Reshaping a minibinder against a carbon storage regulator

The binder covers a surface made mostly of beta strands on the carbon storage regulator from Symmachiella. The patch takes in the target's N-terminal strand, whose backbone is open to hydrogen bonding, and side chains from strands later in the chain, some hydrophobic and some positively charged. Structures and outcomes here are computed rather than measured, with each change judged from a modelled interface.

Target sequence: MLVLTREVGQKVMFNGDIAATVSVIGRDFCDVNISHRDGRPISNVTLRIGMSRQELAHGVWGHLVRLTAQEKAHFAFEIPEGVTFAREA

Starting minibinder, 93 residues: QSLYDLISKLFGKPVKNVSEKEAREILNDFRKKIGVDDDDIEVFVDKMSEEQKNAVFEFLEKLQGKSPEIEKNKEEIFGSPEFAEILSFLDSQ

Computed backbone of the complex, before any changes:
């Protein structure tokens, strides 16, 4: 499990190809855009405080843990063995 | 949603009688020992070093006191949703 903070526009890369980018931080939710590294869209996922984890990419699950003043989202990611992770601003 | 409530829920019993000032000092010490940035949390719970794990147990013992529940639940602590939420408080002071 990875506990990580992100702000709007910040992203996480999985396997060097799948980008999870924070697009909106609301009062009790966060929208995450899922795309390829080259920008091709895959999906949009809405994560809400108190909701169970959701699959963000194949085998990668996440949930929204906490929001700080609509500025920072705290995520808990479940990343399978063999999947690489990198932060990108 | 308080840090005390999360810790109490994690162990099923109340936090030791610690003042709010003492709790903030304990939290700040914990943050420094595990090496978390004040503004930017990144914690691989599954990849914590023994030093980081020891810092977690010291933190919990300072708030709960030494207890068999901490030793008995050692592996379960790191996999719990409550622990993930506790870690999220490290940047919001």
């Amino acid at each position: 499990m990875l506990v990580l903070t992100r702000e709007v526009g910040q992203k996480v890369m999985f396997n060097g190809d799948i980008a999870a980018t924070v697009s909106v931080i609301g009062r009790d939710f966060c929208d995450v855009n899922i795309s390829h590294r080259d920008g091709r869209p895959i999906s949009n996922v809405t994560l809400r405080i108190g909701m169970s984890r959701q699959e963000l990419a194949h085998g990668v699950w996440g949930h929204l843990v906490r929001l700080t003043a609509q500025e920072k989202a705290h995520f808990a990611f479940e990343i399978p063995e063999g999947v690489t992770f990198a932060r990108e601003a | 949603q308080s840090l005390y409530d999360l810790i109490s829920k994690l162990f099923g019993k109340p936090v030791k009688n610690v003042s709010e000032k003492e709790a903030r000092e304990i939290l700040n010490d914990f943050r420094k020992k595990i090496g978390v940035d004040d503004d930017d949390i990144e914690v691989f719970v599954d990849k914590m070093s023994e030093e980081q794990k020891n810092a977690v147990f010291e933190f919990l013992e300072k708030l709960q006191g030494k207890s068999p529940e901490i030793e008995k639940n050692k592996e379960e602590i790191f996999g719990s949703p409550e622990f993930a939420e506790i870690l999220s408080f490290l940047d919001s002071q």

At the start, a short binder strand and its flanking loops run alongside the target's N-terminus, with binder I41, V43 and V45 pairing backbone to backbone with target T5, V3 and M1. Binder D40 forms salt bridges with target R6 and R87, and binder E42 also pairs with that R87. The binder's fifth helix and its tail cover target M1, V3, V65, R66 and H74. Each variant is built on the best design so far, called the incumbent, and compared with it. Every replacement is in the binder.

Per the model, binding after D40R moves sharply downward from the starting design. The aspartate sits in the loop before the binder's strand, where it pairs with target R6 and R87. With arginine there, the binder has no reliable placement on the target. The likely reason is that a positive side chain now faces positive partners, turning attraction into repulsion. D40 stays.

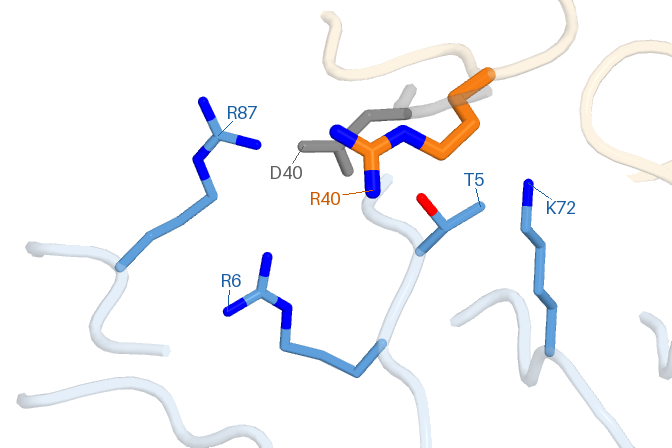
D40R laid onto the earlier design's pose, with the old side chain in gray, the new one in orange and target T5, R6, K72 and R87 in blue. In every panel, a dashed line is a polar contact in that particular model; only those that persist from model to model count as bonds in the text.

I'd call I41D a heavy loser for predicted binding. The isoleucine, in the same loop, rests against target V3 while its backbone bonds to target T5, and the aspartate variant yields no trustworthy complex. Aspartate could in principle make the same backbone bonds, so the fault probably lies in its side chain, which is costly to strip of water beside a valine. The replacement is dropped.

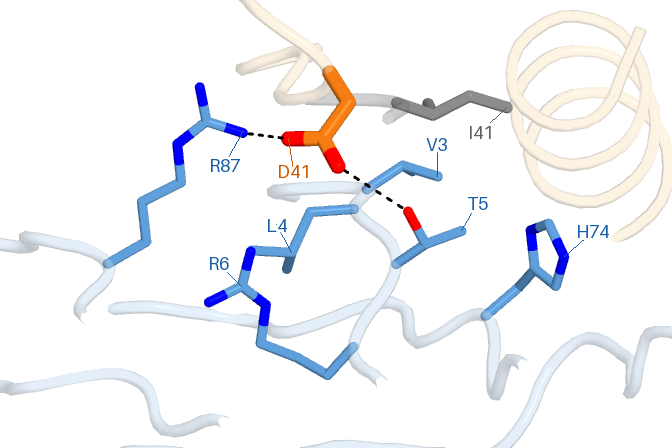
I41D, with target V3, L4, T5, R6, H74 and R87.

If we introduce V43M+S80W+A84L, the prediction is looser binding. In the incumbent, strand residue V43 shares backbone hydrogen bonding with target V3, while loop residue S80 grazes target M1 and helix residue A84 lies against it. All three replacements add bulk, which may crowd the target's N-terminus, but the new arrangement is too uncertain to show this or to single out a culprit. None is kept.

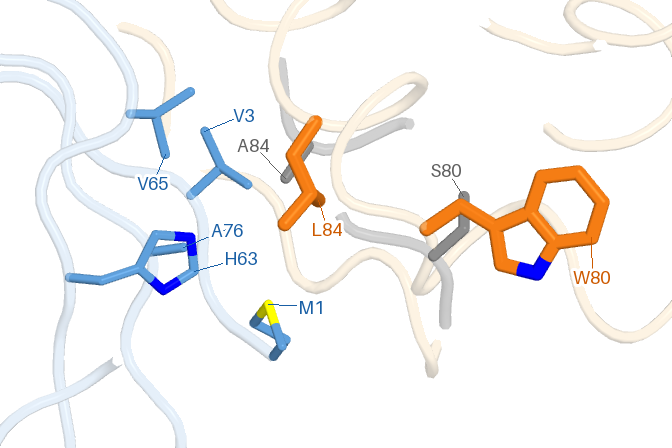
A84L and S80W, with target M1, V3, H63, V65 and A76.

Upon I41E+E42S+F44S, the modelled complex forms far less readily. The original side chains make a continuous run of contacts: I41 with target V3, E42 with target L4 and R87, and F44 with target L2 and F85. The variant finds no convincing position. Plausibly, the small serines give up packing and a salt bridge while the glutamate brings charge to a hydrophobic spot, though their shares cannot be separated. The incumbent stands.

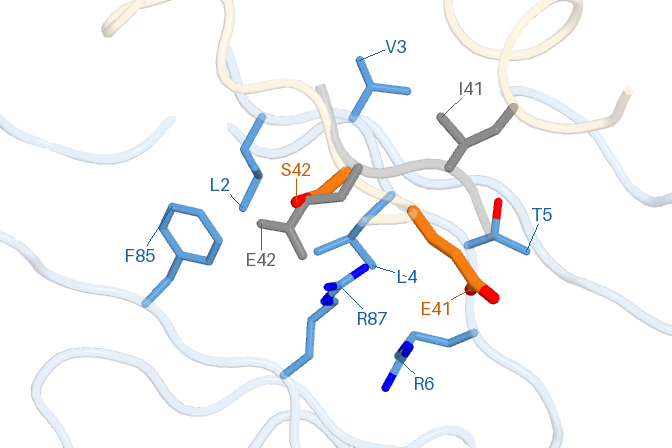
E42S and I41E, with target L2, V3, L4, T5, R6, F85 and R87.

The E42M variant is expected to bind the target less avidly than the incumbent. This strand glutamate does two jobs, lying against target L4 and R87 and forming a salt bridge with the arginine. Methionine offers similar length without the charge, and the model can no longer place the binder with assurance. That suggests the carboxylate matters and packing alone is insufficient. E42 is retained.

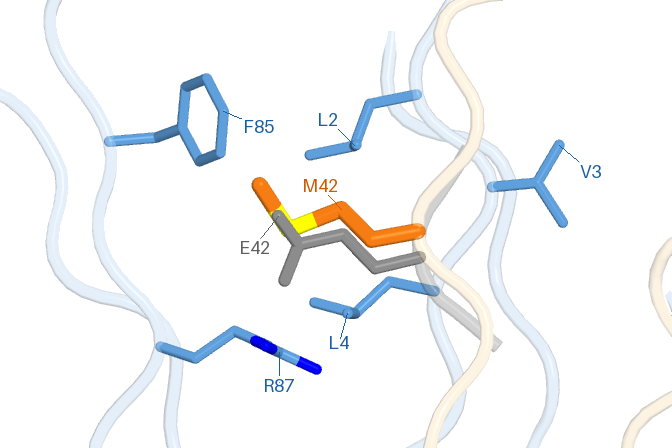
E42M, with target L2, V3, L4, F85 and R87.

The prediction for D40W+V43M+V45Y places it far below the incumbent. D40 supplies salt bridges to target R6 and R87, and the two valines pair with the backbone of target V3 and M1, with V45 also nestling against that methionine. No dependable complex emerges for the variant. Losing the charge could be responsible, as could loading large side chains onto a segment that has to approach the target closely. All three are discarded.

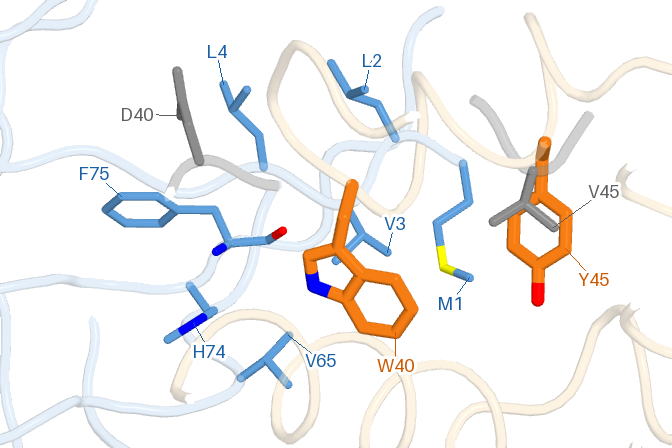
D40W and V45Y laid onto the earlier design's pose, with target M1, L2, V3, L4, V65, H74 and F75.

Per the model, binding after F30L+F44N+E85M moves upward. In the fifth helix, E85 lies against target V65, and the methionine reaches both V65 and R66. A flexible nonpolar chain may suit the valine and the hydrocarbon stem of the arginine. On the strand, F44 presses against target L2 and F85, whereas asparagine only brushes those residues and target M1, and binder E42 loses its packing with target L4. Position 30, in the second helix, has no lasting target contact before or after. No one replacement can take the credit, but the aromatic ring at 44 is evidently dispensable in this combination. All three enter the new incumbent.

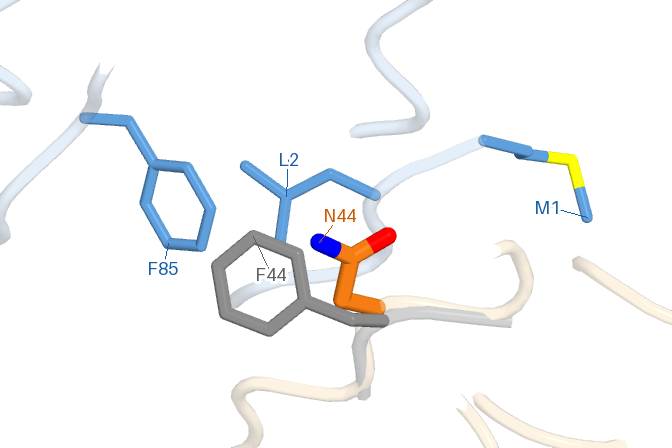
F44N, with target M1, L2 and F85.

I'd call D46I+F83L+L87F a loser for computed binding. D46, in the loop after the strand, hydrogen bonds to the backbone of target M1, which an isoleucine side chain cannot do, and I46 merely skims that residue. In the fifth helix, F83L gives up a faint contact with target M1, while L87F keeps target V3 and adds M1. The extra packing may fail to repay the lost hydrogen bond, although the effects are not separated. The incumbent is unchanged.

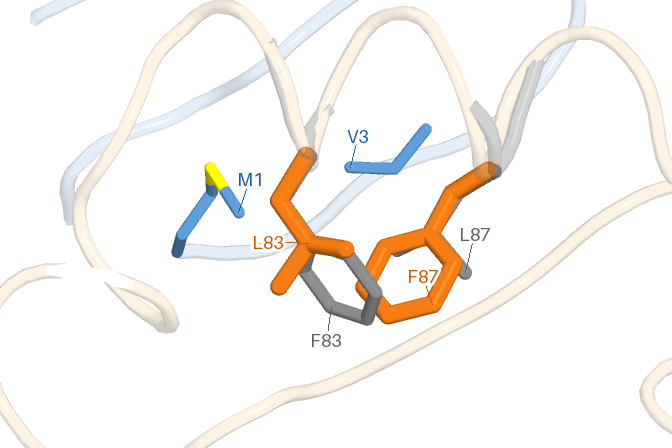
L87F and F83L, with target M1 and V3.

If we introduce E42A+L87Y+D91E, we can expect much looser binding. In the incumbent, E42 forms a salt bridge with target R87, L87 sits on target V3, and the tail residue D91 bonds to target R66 and H74. The variant's position on the target is unresolved. Removing the charge at 42 fits the earlier setback with methionine, but a bulkier, more polar tyrosine or a longer acid at 91 could add to the damage. The set is rejected.

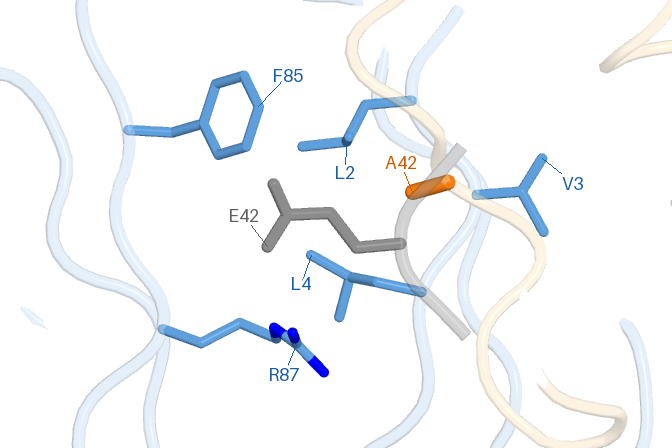
E42A laid onto the earlier design's pose, with target L2, V3, L4, F85 and R87.

Upon P81S, the predicted complex forms about as readily as before. The proline, at the start of the fifth helix, makes no consistent contact with the target, and serine comes only into glancing reach of target H63. The position seems too peripheral for this exchange to matter, and the incumbent keeps its proline.

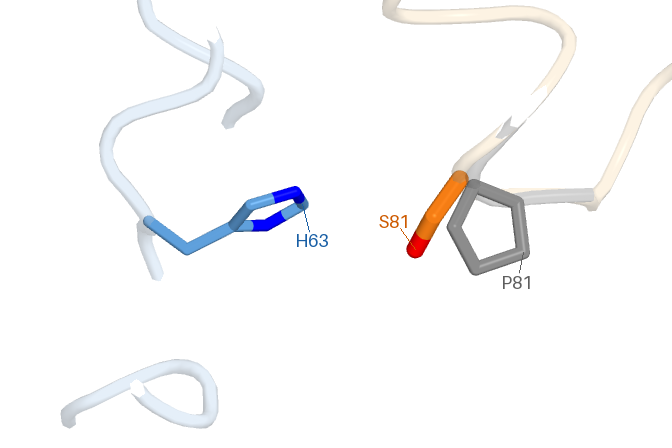
P81S, with target H63.

The I41L variant should, by the model's account, bind more avidly than the incumbent. At this stage isoleucine packs against target V3 and T5. Leucine keeps the backbone pairing and packing with T5 but lets go of V3. Elsewhere, binder D39 loses a hydrogen bond to target K72, and binder D91 its salt bridge with target R66. These losses do not explain a gain. Perhaps leucine, which stays hydrophobic but branches farther from the backbone, lets the loop sit more comfortably. I41L is carried forward.

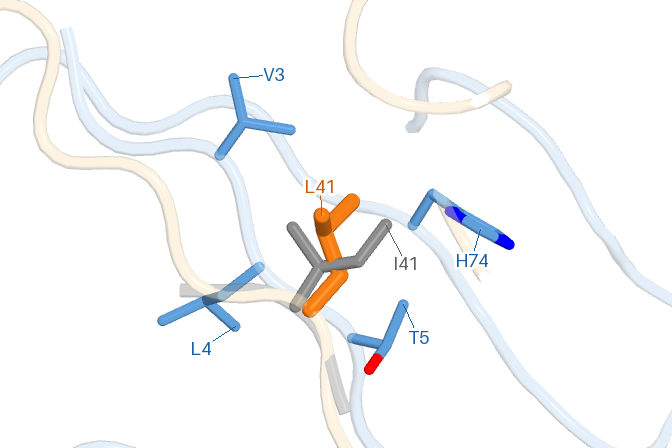
I41L, with target V3, L4, T5 and H74.

Modelling V43S+S80A+Q93L against the target puts it far below the incumbent. S80 has only a faint contact with target M1 and the terminal Q93 has no persistent one, whereas V43 pairs with target V3 in the middle of the strand contact. The variant cannot be placed reliably. Suspicion falls on V43S, since serine favors a beta strand less than valine does and offers little hydrophobic bulk, but it is not tested alone. None of the three is adopted.

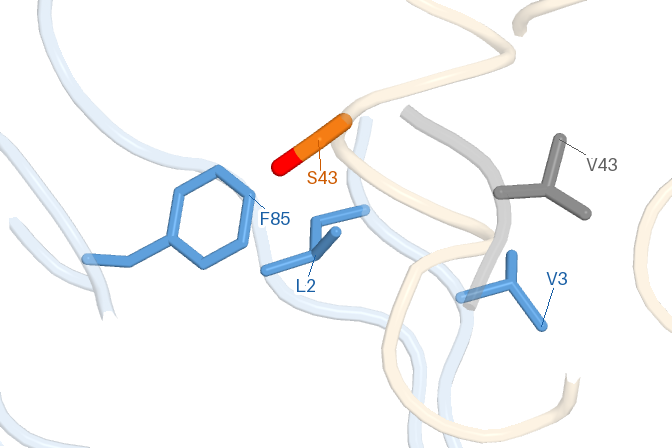
V43S laid onto the earlier design's pose, with target L2, V3 and F85.

Per the model, binding after L6V+L41V+G79N moves neither up nor down to any real degree. Positions 6 and 79, in the first and fourth helices, have no regular target contact in either form. Valine at 41 preserves the backbone pairing with target T5 but lacks leucine's packing there. Binder D39 regains its bond to target K72, and binder F89 and D91 engage target R66, while D91 gives up a salt bridge with target K72 and packing with target H74. Gains and losses may simply cancel. The incumbent remains, with L41.

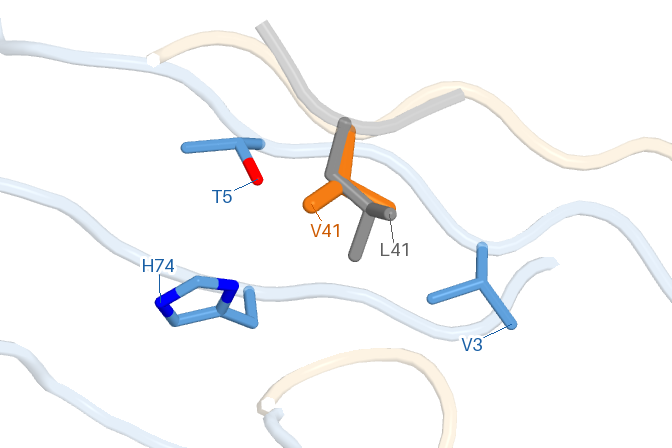
L41V, with target V3, T5 and H74.

I'd call S88M a loser by a wide margin in predicted binding. This serine in the fifth helix hydrogen bonds to target R66 and lies against target H74. Methionine packs with target V3, V65 and H74, but the hydrogen bonds disappear, and binder M85 also loses touch with target R66. The site appears to need a small polar residue that holds the arginine close, and broader hydrophobic contact is a poor substitute. S88 stays.

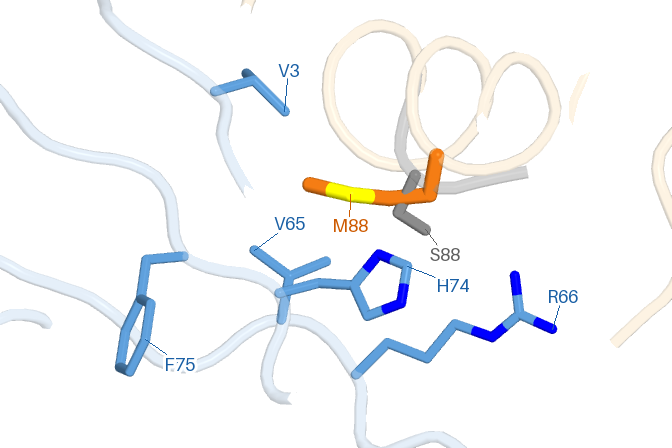
S88M, with target V3, V65, R66, H74 and F75.

If we introduce D40W+M85Q+Q93D, what the model shows is looser binding. Tryptophan at 40 lies against target R87 where aspartate makes a salt bridge. Glutamine at 85 keeps target V65 but loses R66, and position 93 still has no stable partner. Binder F89 gains packing with target R66, while binder L41 and N44 lose theirs with target T5 and F85 respectively. The outcome is consistent with a preference for acid at 40 and methionine at 85, without isolating either. The incumbent holds.

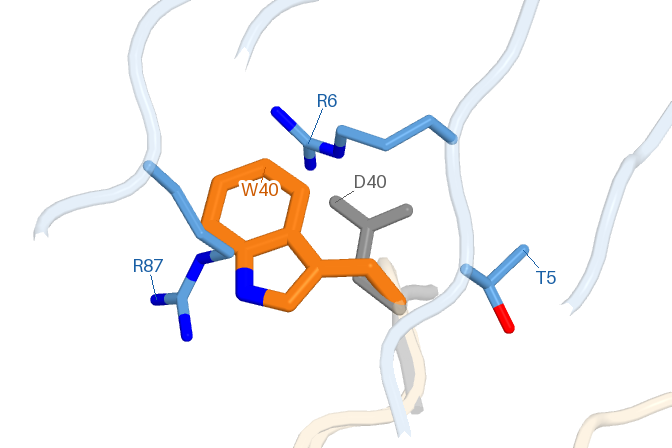
D40W, with target T5, R6 and R87.

Upon L63F+K66P+F78L, the computed complex forms more readily. Position 63 in the third helix and position 66 in the following loop make no sustained target contact, and position 78 in the fourth helix just grazes target M1 with either side chain. Binder N44 shifts its packing from target F85 to L2, and binder M85 slips off target R66. The contacts offer no clear explanation. Repacking within the binder, or a loop stiffened by proline, might present the binding face better. All three are carried forward.

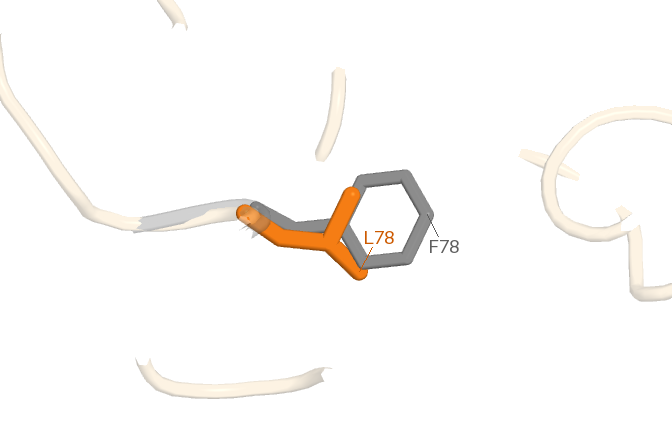
F78L, with no target residue near enough to be drawn.

The L6V variant is predicted to bind the target more avidly than the incumbent. Neither leucine nor valine at this first-helix position holds a contact with the target, but binder M85 recovers its packing against target R66. The effect is presumably indirect, passed through the binder's fold. The same replacement brings no net gain alongside L41V+G79N in an earlier background, so its benefit may be masked there or depend on the later changes. L6V is kept.

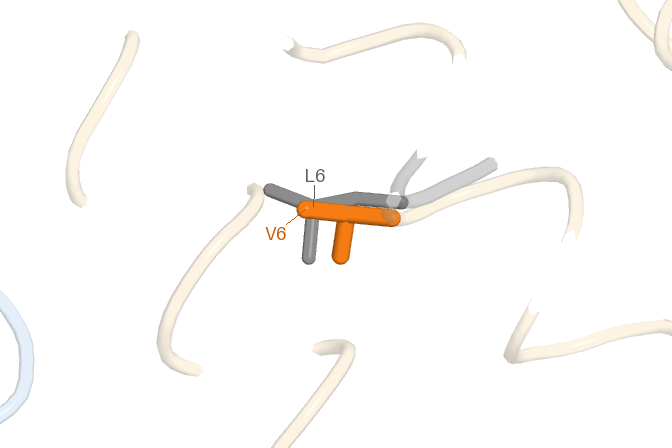
L6V, with no target residue near enough to be drawn.

The best design overall carries L6V+F30L+I41L+F44N+L63F+K66P+F78L+E85M. Its predicted binding is far better than that of the starting design, and its interface is modelled with confidence.

Final sequence: QSLYDVISKLFGKPVKNVSEKEAREILNDLRKKIGVDDDDLEVNVDKMSEEQKNAVFEFLEKFQGPSPEIEKNKEEILGSPEFAMILSFLDSQ

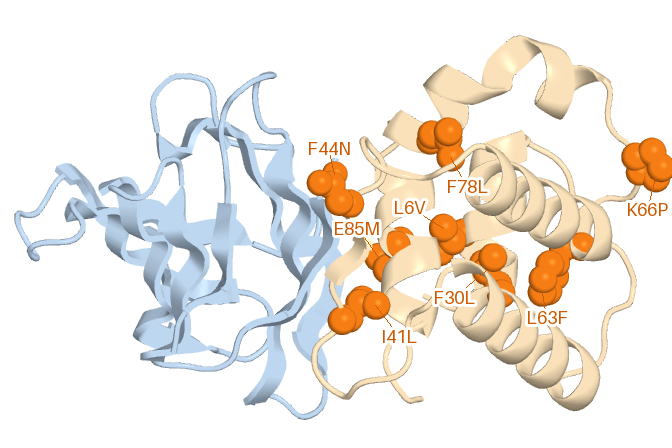
The whole final complex, with the target in pale blue, the binder in pale orange and the side chains that differ from the start as orange spheres.

The predictions favor a binder that pairs its backbone with the target's N-terminal segment, through binder positions 41, 43 and 45 against target T5, V3 and M1. Position 41 does best with an aliphatic side chain, leucine ahead of isoleucine. Valine remains the choice at 43 and 45, though alternatives appear only in combinations, and 44 need not be aromatic. Acids are favored at 40 and 42, beside target R87. In the final model binder E42 makes the salt bridge, while D40 meets that arginine through packing and a backbone hydrogen bond. Binder D46 closes the run with a hydrogen bond to target M1.

Along the fifth helix and tail, the favored binder has A84 and L87 against target M1 and V3, methionine at 85 across target V65 and R66, a small hydrogen-bonding serine at 88, and D91 beside target K72 and H74. Changes away from the interface can also help. The predictions argue against positive charge at 40, negative charge at 41, loss of the acid at 42, and trading the hydrogen bonds at 88 for hydrophobic bulk.